Shaping a minibinder against thioredoxin

We start with a 64-residue minibinder that lays its third strand along a thioredoxin from Chloroflexota. Every structure here is a model, and every effect on binding comes from a computed assessment of the interface, with nothing measured at the bench.

Target: MFDRLLQWTGLKAKKTPRPVTSQPATVKARPIHVTDDDFASVILGSEQLTVVDFWADWCGPCHQMSPHIGFLAEEYAGRVVVAKLDVDENPTTPARYHILGIPTVIFFQNGEAVDRHTGVLTIDGLSERVEKLLRIA

Starting binder: NRKYKFRIVEVIIKGPIRFSVQAKDEDDDDDDDGDAGWFTLAMFFSKDPEEALEAAEQWIKENQ

Predicted structure:
Amino acid sequence: MFDRLLQWTGLKAKKTPRPVTSQPATVKARPIHVTDDDFASVILGSEQLTVVDFWADWCGPCHQMSPHIGFLAEEYAGRVVVAKLDVDENPTTPARYHILGIPTVIFFQNGEAVDRHTGVLTIDGLSERVEKLLRIA
Amino acid sequence: NRKYKFRIVEVIIKGPIRFSVQAKDEDDDDDDDGDAGWFTLAMFFSKDPEEALEAAEQWIKENQ
């Protein structure tokens, strides 16, 4: 579900119908959904920093964190891949990373887990971790 | 340190037993009227309920 406040704050008063160099995208970047089948290629094979939110439908705090994961995807579009993985539909990857608590966010760089947090984070907590990892690069 | 109490609540939502780790602001003193003021920070799960409970207890230890 789109956050109407973020759409409103990002709305320009007027857009040019035929820009000379590029047209701004009207679709906001959002988290991609990954599965056990494509995790290695999409996340571990990425040349960008990736952030994966492990969640489930029955997890109330996961739903509390979901808008913040959305904000992260918008904020770092083109620089960071932000993804979500449903642990009920995709049991192999959570087992591989020994995930026993959710929400859990794992940060991947060059095919390796480089940071991890279990429990609710806001956009500020997420951004702080992303900025630290981008600075190393 | 943080001013939160923690507790673990056993939760059954279709299928295996799960454990909710909840926190309450220590300054939110409403005479302990049961569930008032508690909020869930994380939920723990495993095919082995003992493993999930141990993970929840370890999480609390690491976050106090």
């Amino acid at each position: 579900m789109f956050d109407r406040l973020l759409q409103w704050t990002g709305l320009k008063a007027k857009k040019t119908p035929r820009p000379v160099t590029s047209q701004p995208a009207t679709v906001k970047a959002r988290p991609i959904h990954v599965t056990d089948d494509d995790f290695a290629s999409v996340i571990l094979g990425s040349e960008q920093l990736t952030v994966v939110d492990f969640w489930a439908d029955w997890c109330g705090p996961c739903h509390q964190m979901s808008p913040h994961i959305g904000f992260l995807a918008e904020e770092y579009a083109g620089r960071v891949v932000v993804a979500k993985l449903d642990v009920d539909e995709n049991p192999t990857t959570p087992a591989r990373y020994h995930i026993l608590g959710i929400p859990t966010v794992i940060f991947f760089q060059n095919g390796e887990a480089v940071d991890r947090h279990t429990g609710v984070l806001t956009i500020d907590g997420l951004s702080e971790r992303v900025e630290k990892l981008l600075r190393i690069a | 340190n943080r001013k939160y109490k923690f507790r673990i609540v056993e939760v059954i939502i279709k299928g295996p037993i799960r454990f909710s780790v909840q926190a309450k602001d220590e300054d939110d003193d409403d005479d302990d009227d049961g569930d008032a003021g508690w909020f869930t920070l994380a939920m723990f799960f495993s095919k082995d309920p003992e493993e999930a409970l141990e993970a929840a207890e370890q999480w609390i230890k690491e976050n106090q």

The binder's Leu41, Met43 and Phe45 form backbone hydrogen bonds with target Val120, Ile102 and Leu100, respectively. Side chains from this stretch cover a largely hydrophobic surface around target Trp58, Pro61 and Leu100, while the binder's helix leans on target Leu100 and Thr118. Each round mutates the current lead, the best binder so far.

1. What happens if we change methionine 43 to tryptophan and glutamate 51 to tyrosine? Met43 covers target Trp58, Cys59 and Pro61, and Glu51 touches target Leu100. The result is a large predicted loss. Trp43 misses Pro61, Tyr51 only grazes Leu100, and binder Leu41 loses its backbone bond, suggesting that the added bulk unseats the strand.

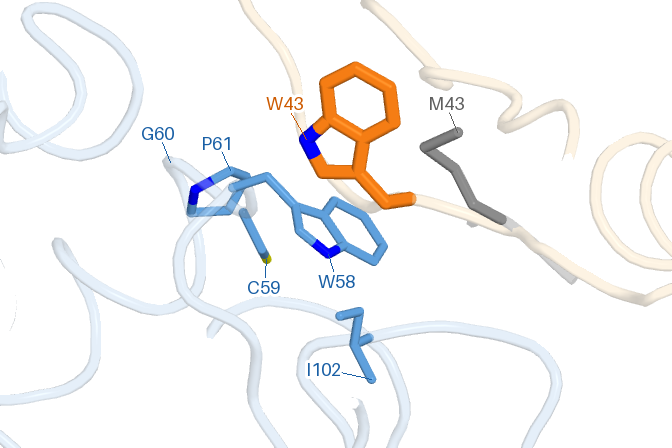
Methionine 43 to tryptophan, old side chain gray and new orange, with target Trp58, Cys59, Pro61 and Ile102 in blue. Only one of the repeated predictions is pictured each time, with dashes for its possible hydrogen bonds; the text follows the consensus of the predictions, so the two can differ.

2. What about alanine 42 to serine with tryptophan 59 to histidine? Ala42 lightly brushes the target around Ile102, while Trp59 rests against target Thr118 and bonds to its backbone. Predicted binding is much weaker. His59 keeps both interactions, but binder Leu41 loses its backbone bond and binder Phe44 leaves Thr118. More polar side chains may suit this patch poorly.

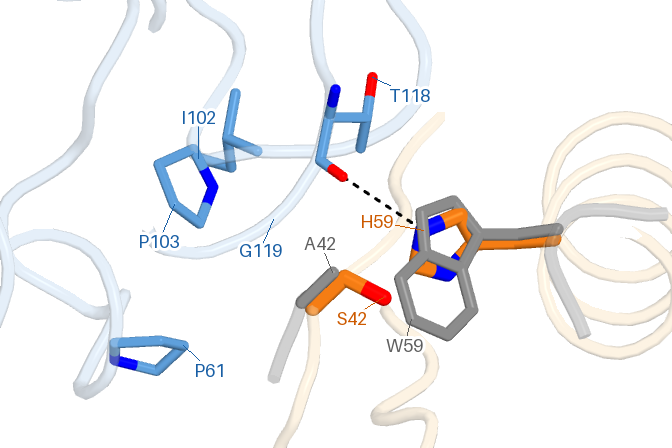
Alanine 42 to serine and tryptophan 59 to histidine, near target Ile102 and Thr118.

3. How do isoleucine 13 to glutamine and serine 46 to phenylalanine fare? Ile13 has no steady contact, and Ser46 skims target Leu100. They are predicted to diminish binding sharply, and the binder cannot be placed reliably, so contacts offer no explanation.

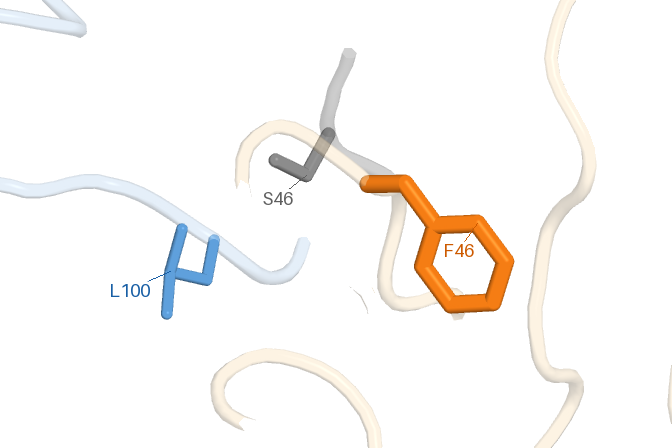
Serine 46 to phenylalanine, beside target Leu100.

4. What follows from asparagine 1 to glutamine, threonine 40 to valine, alanine 42 to methionine and phenylalanine 45 to tyrosine? Asn1 is free of the target and Ala42 nearly so; Thr40 touches target Pro61, and Phe45 meets target Trp58, Val87, Leu100 and Ile102. We get a predicted loss. Val40 and Tyr45 keep those partners and Met42 reaches target Thr118, but binder Leu41 and Trp59 lose their hydrogen bonds. Crowding at 42 is plausible, though not isolated.

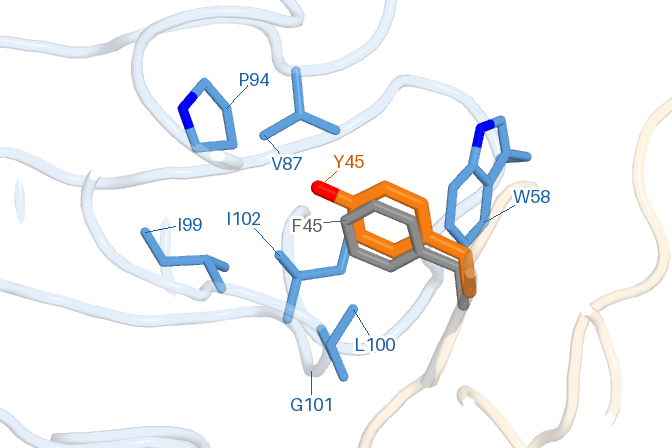
Phenylalanine 45 to tyrosine, among target Trp58, Val87, Leu100 and Ile102.

5. What do you expect from arginine 18 to tyrosine and phenylalanine 44 to tyrosine? Arg18 lies against target Trp58, and Phe44 against target Leu100, Gly101 and Thr118. The predicted loss is large. Both tyrosines keep the same partners, which leaves it unexplained.

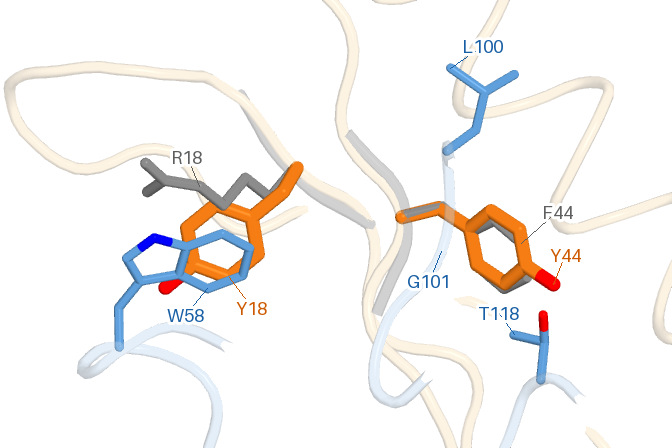
Arginine 18 and phenylalanine 44 to tyrosine, near target Trp58 and Leu100, with the old binder overlaid on the new pose.

6. Where do glutamate 26 to aspartate and phenylalanine 45 to leucine take us? Glu26 has no steady partner, whereas Phe45 spans four target residues. Predicted binding is weaker. Leu45 retains the backbone bond but packs against target Trp58 alone, probably lacking the ring's reach.

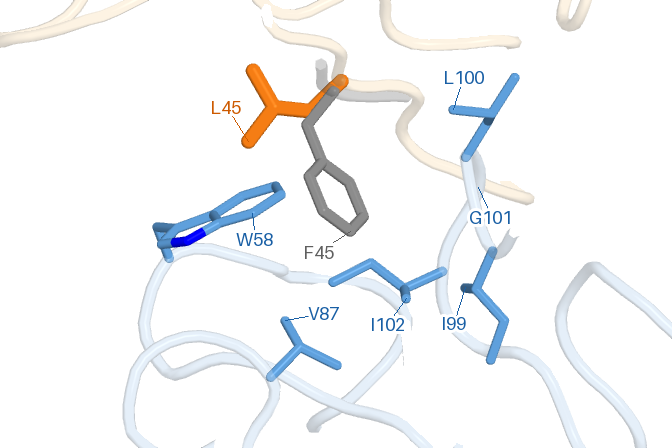
Phenylalanine 45 to leucine, with target Trp58, Val87 and Leu100.

7. And arginine 18 to tryptophan with alanine 55 to valine? The original residues touch target Trp58 and Leu100, respectively. A large predicted loss follows, with no dependable model of the complex. Either bulkier side chain might crowd the interface.

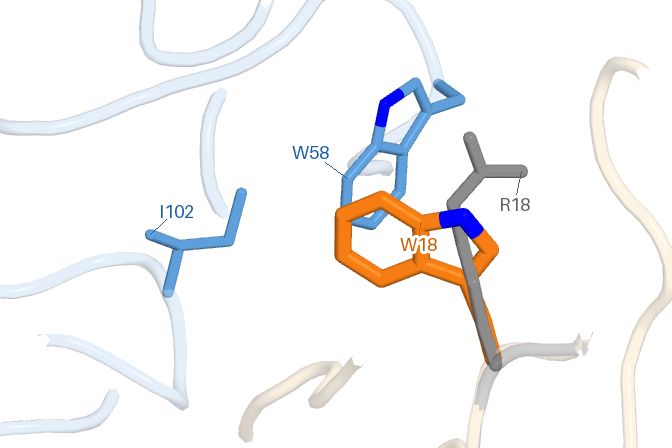
Arginine 18 to tryptophan, overlaid on the earlier pose beside target Trp58 and Ile102.

8. How about phenylalanine 44 to tyrosine with phenylalanine 45 to isoleucine? Both original rings contact target Leu100. Predicted binding is far weaker. Tyr44 keeps its partners, while Ile45 holds the backbone bond but packs only against target Trp58. As with leucine, the missing ring probably contributes.

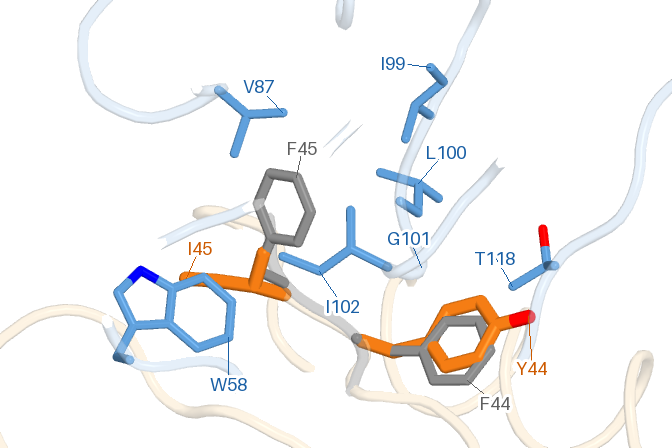
Phenylalanine 44 to tyrosine and phenylalanine 45 to isoleucine, with target Trp58, Leu100 and Thr118.

9. What comes of glutamate 10 to arginine and aspartate 25 to glutamate? Neither original residue steadily touches the target. The pair brings a predicted gain and becomes the current lead. Arg10 stays free, Glu25 forms a salt bridge with target Lys12, and binder Phe39 meets that lysine too. Binder Tyr4 and Phe6 now touch target Trp8, so a wider interface may be responsible.

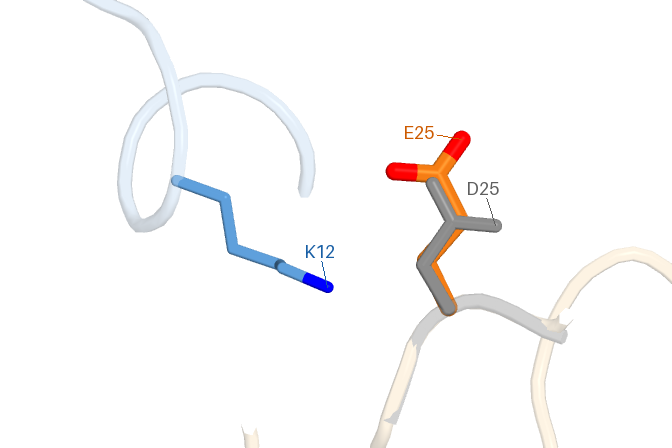
Aspartate 25 to glutamate, near target Lys12, with the old binder overlaid on the new pose.

10. What if we now change alanine 42 to methionine and tryptophan 59 to phenylalanine? Ala42 makes only glancing contacts, while Trp59 spans target Trp8 and Thr118. This is predicted to diminish binding. Met42 presses on target Gly101, Ile102 and Thr118, but the pose shifts, losing the salt bridge and the Tyr4 and Phe6 contacts. Phe59 scarcely reaches Thr118 and lacks tryptophan's hydrogen bond donor. Either mutation could be the cause.

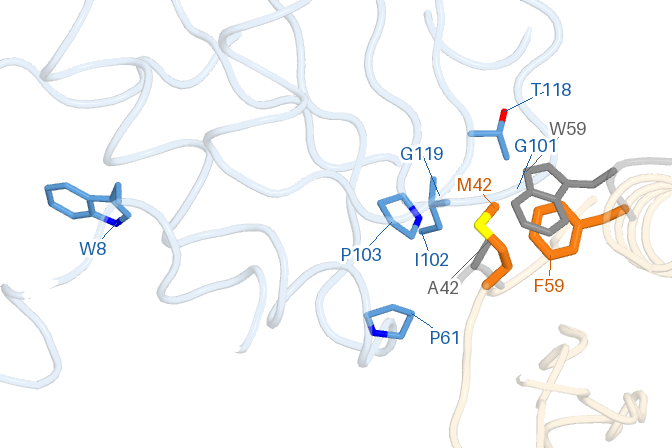
Alanine 42 to methionine and tryptophan 59 to phenylalanine, with target Trp8, Ile102 and Thr118.

11. How does the lead respond to glycine 37 to tryptophan, methionine 43 to histidine, phenylalanine 44 to tryptophan and asparagine 63 to aspartate? Gly37 grazes target Lys12, Met43 and Phe44 cover the central patch, and Asn63 touches target Arg4 and Trp8. The predicted loss is large, and no trustworthy pose emerges. Disturbed central packing is one possible reason.

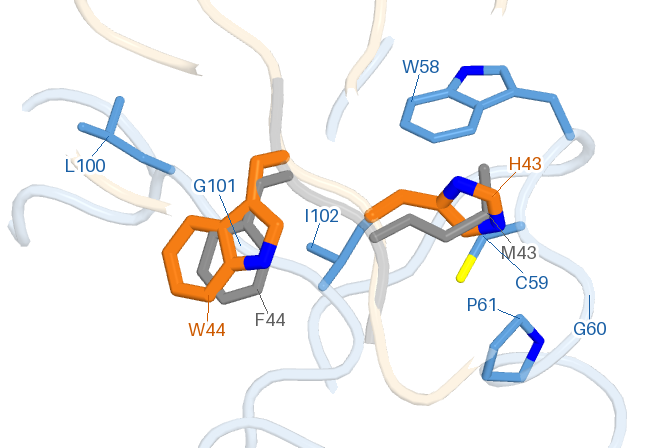
Methionine 43 to histidine and phenylalanine 44 to tryptophan, with target Trp58, Pro61 and Leu100.

12. What of arginine 18 to methionine, alanine 42 to serine, phenylalanine 45 to tyrosine and asparagine 63 to serine? Arg18 and Phe45 share target Trp58, Ala42 brushes target Ile102, and Asn63 bonds to target Arg4. Predicted binding is much weaker. The placement is too uncertain to show why.

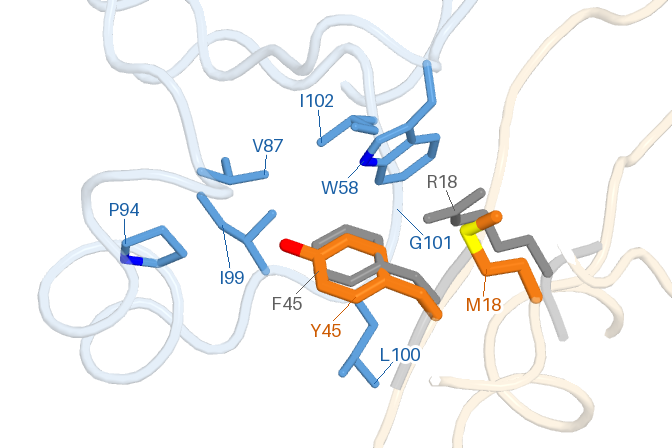
Arginine 18 to methionine and phenylalanine 45 to tyrosine, with target Trp58 and Leu100.

13. What would you guess for proline 16 to lysine with phenylalanine 45 to tyrosine? Pro16 has no steady contact, while Phe45 sits by target Trp58 and Leu100. They are predicted to boost binding, and both carry forward. Tyr45 keeps most partners, Lys16 gains none, and the end of the binder's helix loses some, so contacts do not explain the gain. Removing proline might favor the binder's second strand.

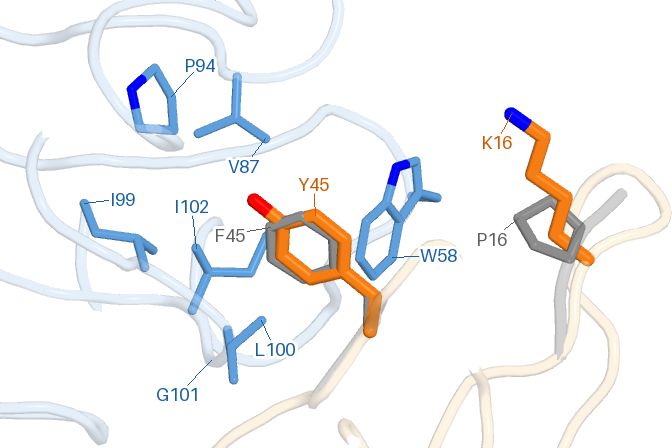
Proline 16 to lysine and phenylalanine 45 to tyrosine, with target Trp58, Leu100 and Ile102.

14. How do glutamate 25 to leucine and methionine 43 to leucine compare with the lead? Glu25 pairs with target Lys12, and Met43 covers target Trp58, Cys59 and Pro61. Predicted binding is essentially unchanged, and the lead stays. The salt bridge disappears while Leu43 preserves methionine's contacts, suggesting that the bridge is dispensable and leucine fits here.

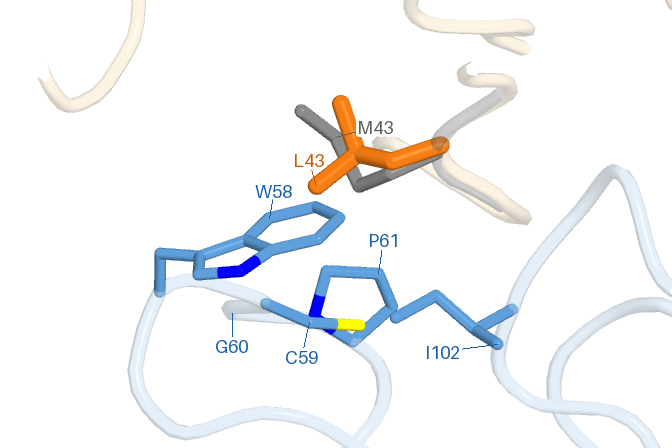
Methionine 43 to leucine, against target Trp58, Cys59 and Pro61.

15. What happens with arginine 2 to proline, aspartate 30 to threonine, threonine 40 to valine and glutamate 51 to isoleucine? Asp30 is free, while Arg2, Thr40 and Glu51 touch target Leu5, Pro61 and Leu100, respectively. Predicted binding is stronger, making this the current lead. Pro2 only skims Leu5, and Thr30 remains free. Val40 and Ile51 keep their hydrophobic partners and may match them better, though neither is tested alone.

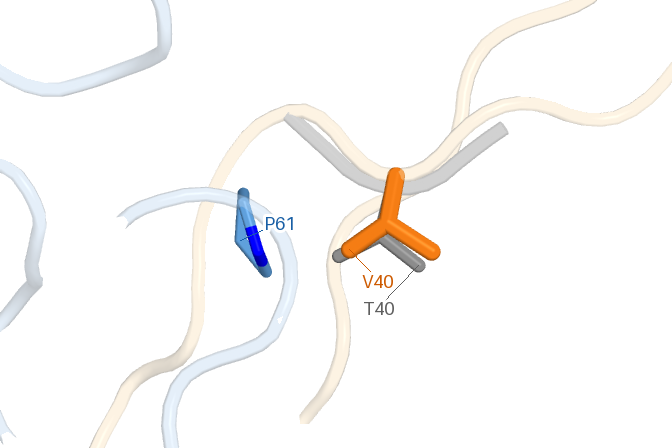
Threonine 40 to valine, beside target Pro61.

16. And proline 2 to isoleucine, glycine 37 to glutamate, leucine 41 to threonine and serine 46 to methionine? Leu41 touches target Trp8 and bonds to target Val120; the others hardly reach the target. We see a large predicted loss. Thr41 adds a hydrogen bond to Val120, but it and binder Tyr4 lose Trp8. Met46 meets target Leu100 as binder Ile51 leaves it. The lost packing may outweigh the new contacts.

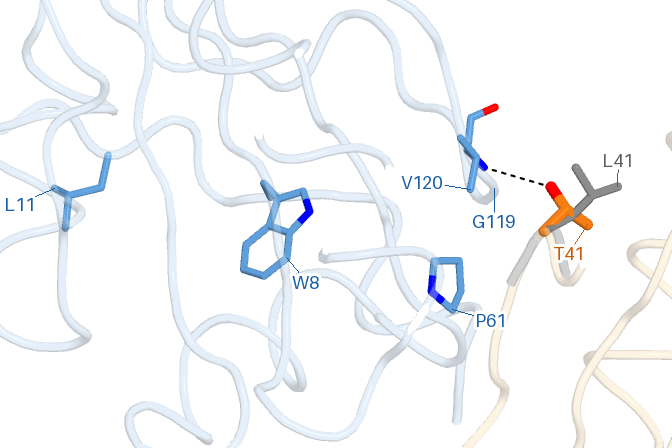
Leucine 41 to threonine, with target Trp8 and Val120.

17. What do isoleucine 13 to glutamine and phenylalanine 39 to isoleucine do? Ile13 now touches target Trp58, and Phe39 rests on target Leu11 and Lys12. Predicted binding holds about level, so the lead is retained. Both replacements keep their partners, and Gln13 adds a hydrogen bond to the Trp58 backbone. The preserved packing may explain the tolerance in this setting.

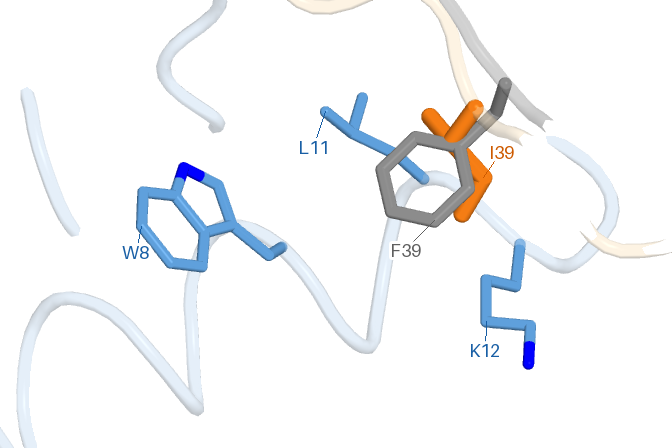
Phenylalanine 39 to isoleucine, near target Trp8, Leu11 and Lys12.

The best design is the lead from round 15, which also carries the mutations of rounds 9 and 13. Its predicted binding is far stronger than the starting design's, and its interface is modelled with confidence.

Final binder: NPKYKFRIVRVIIKGKIRFSVQAKEEDDDTDDDGDAGWFVLAMFYSKDPEIALEAAEQWIKENQ

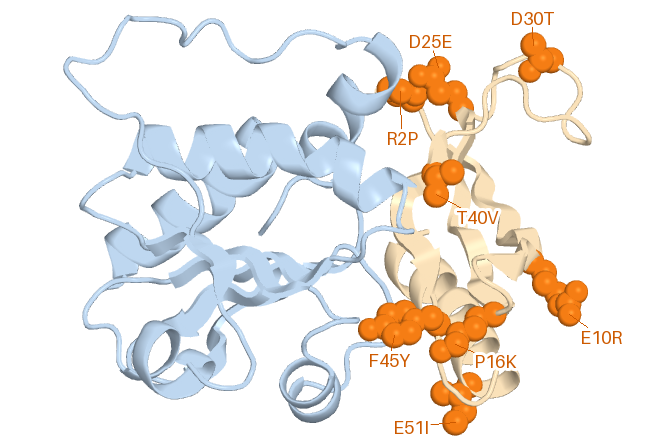
The final complex, target pale blue and binder pale orange, with side chains that differ from the start as orange spheres.

So what does this target want? The predictions favor a binder whose backbone at 41, 43 and 45 pairs with target Val120, Ile102 and Leu100. Along that stretch they favor leucine at 41, a small alanine at 42, methionine or leucine at 43, phenylalanine at 44 and an aromatic ring at 45. Hydrophobic residues at 40 and 51 appear to suit target Pro61 and Leu100, while binder Tyr4, Phe6, Leu41 and Trp59 gather around target Trp8. Because mutations come in groups, the cautions are tentative: avoid enlarging 42, placing rings at 43, removing the ring at 45, or giving up Leu41, Phe44 or Trp59.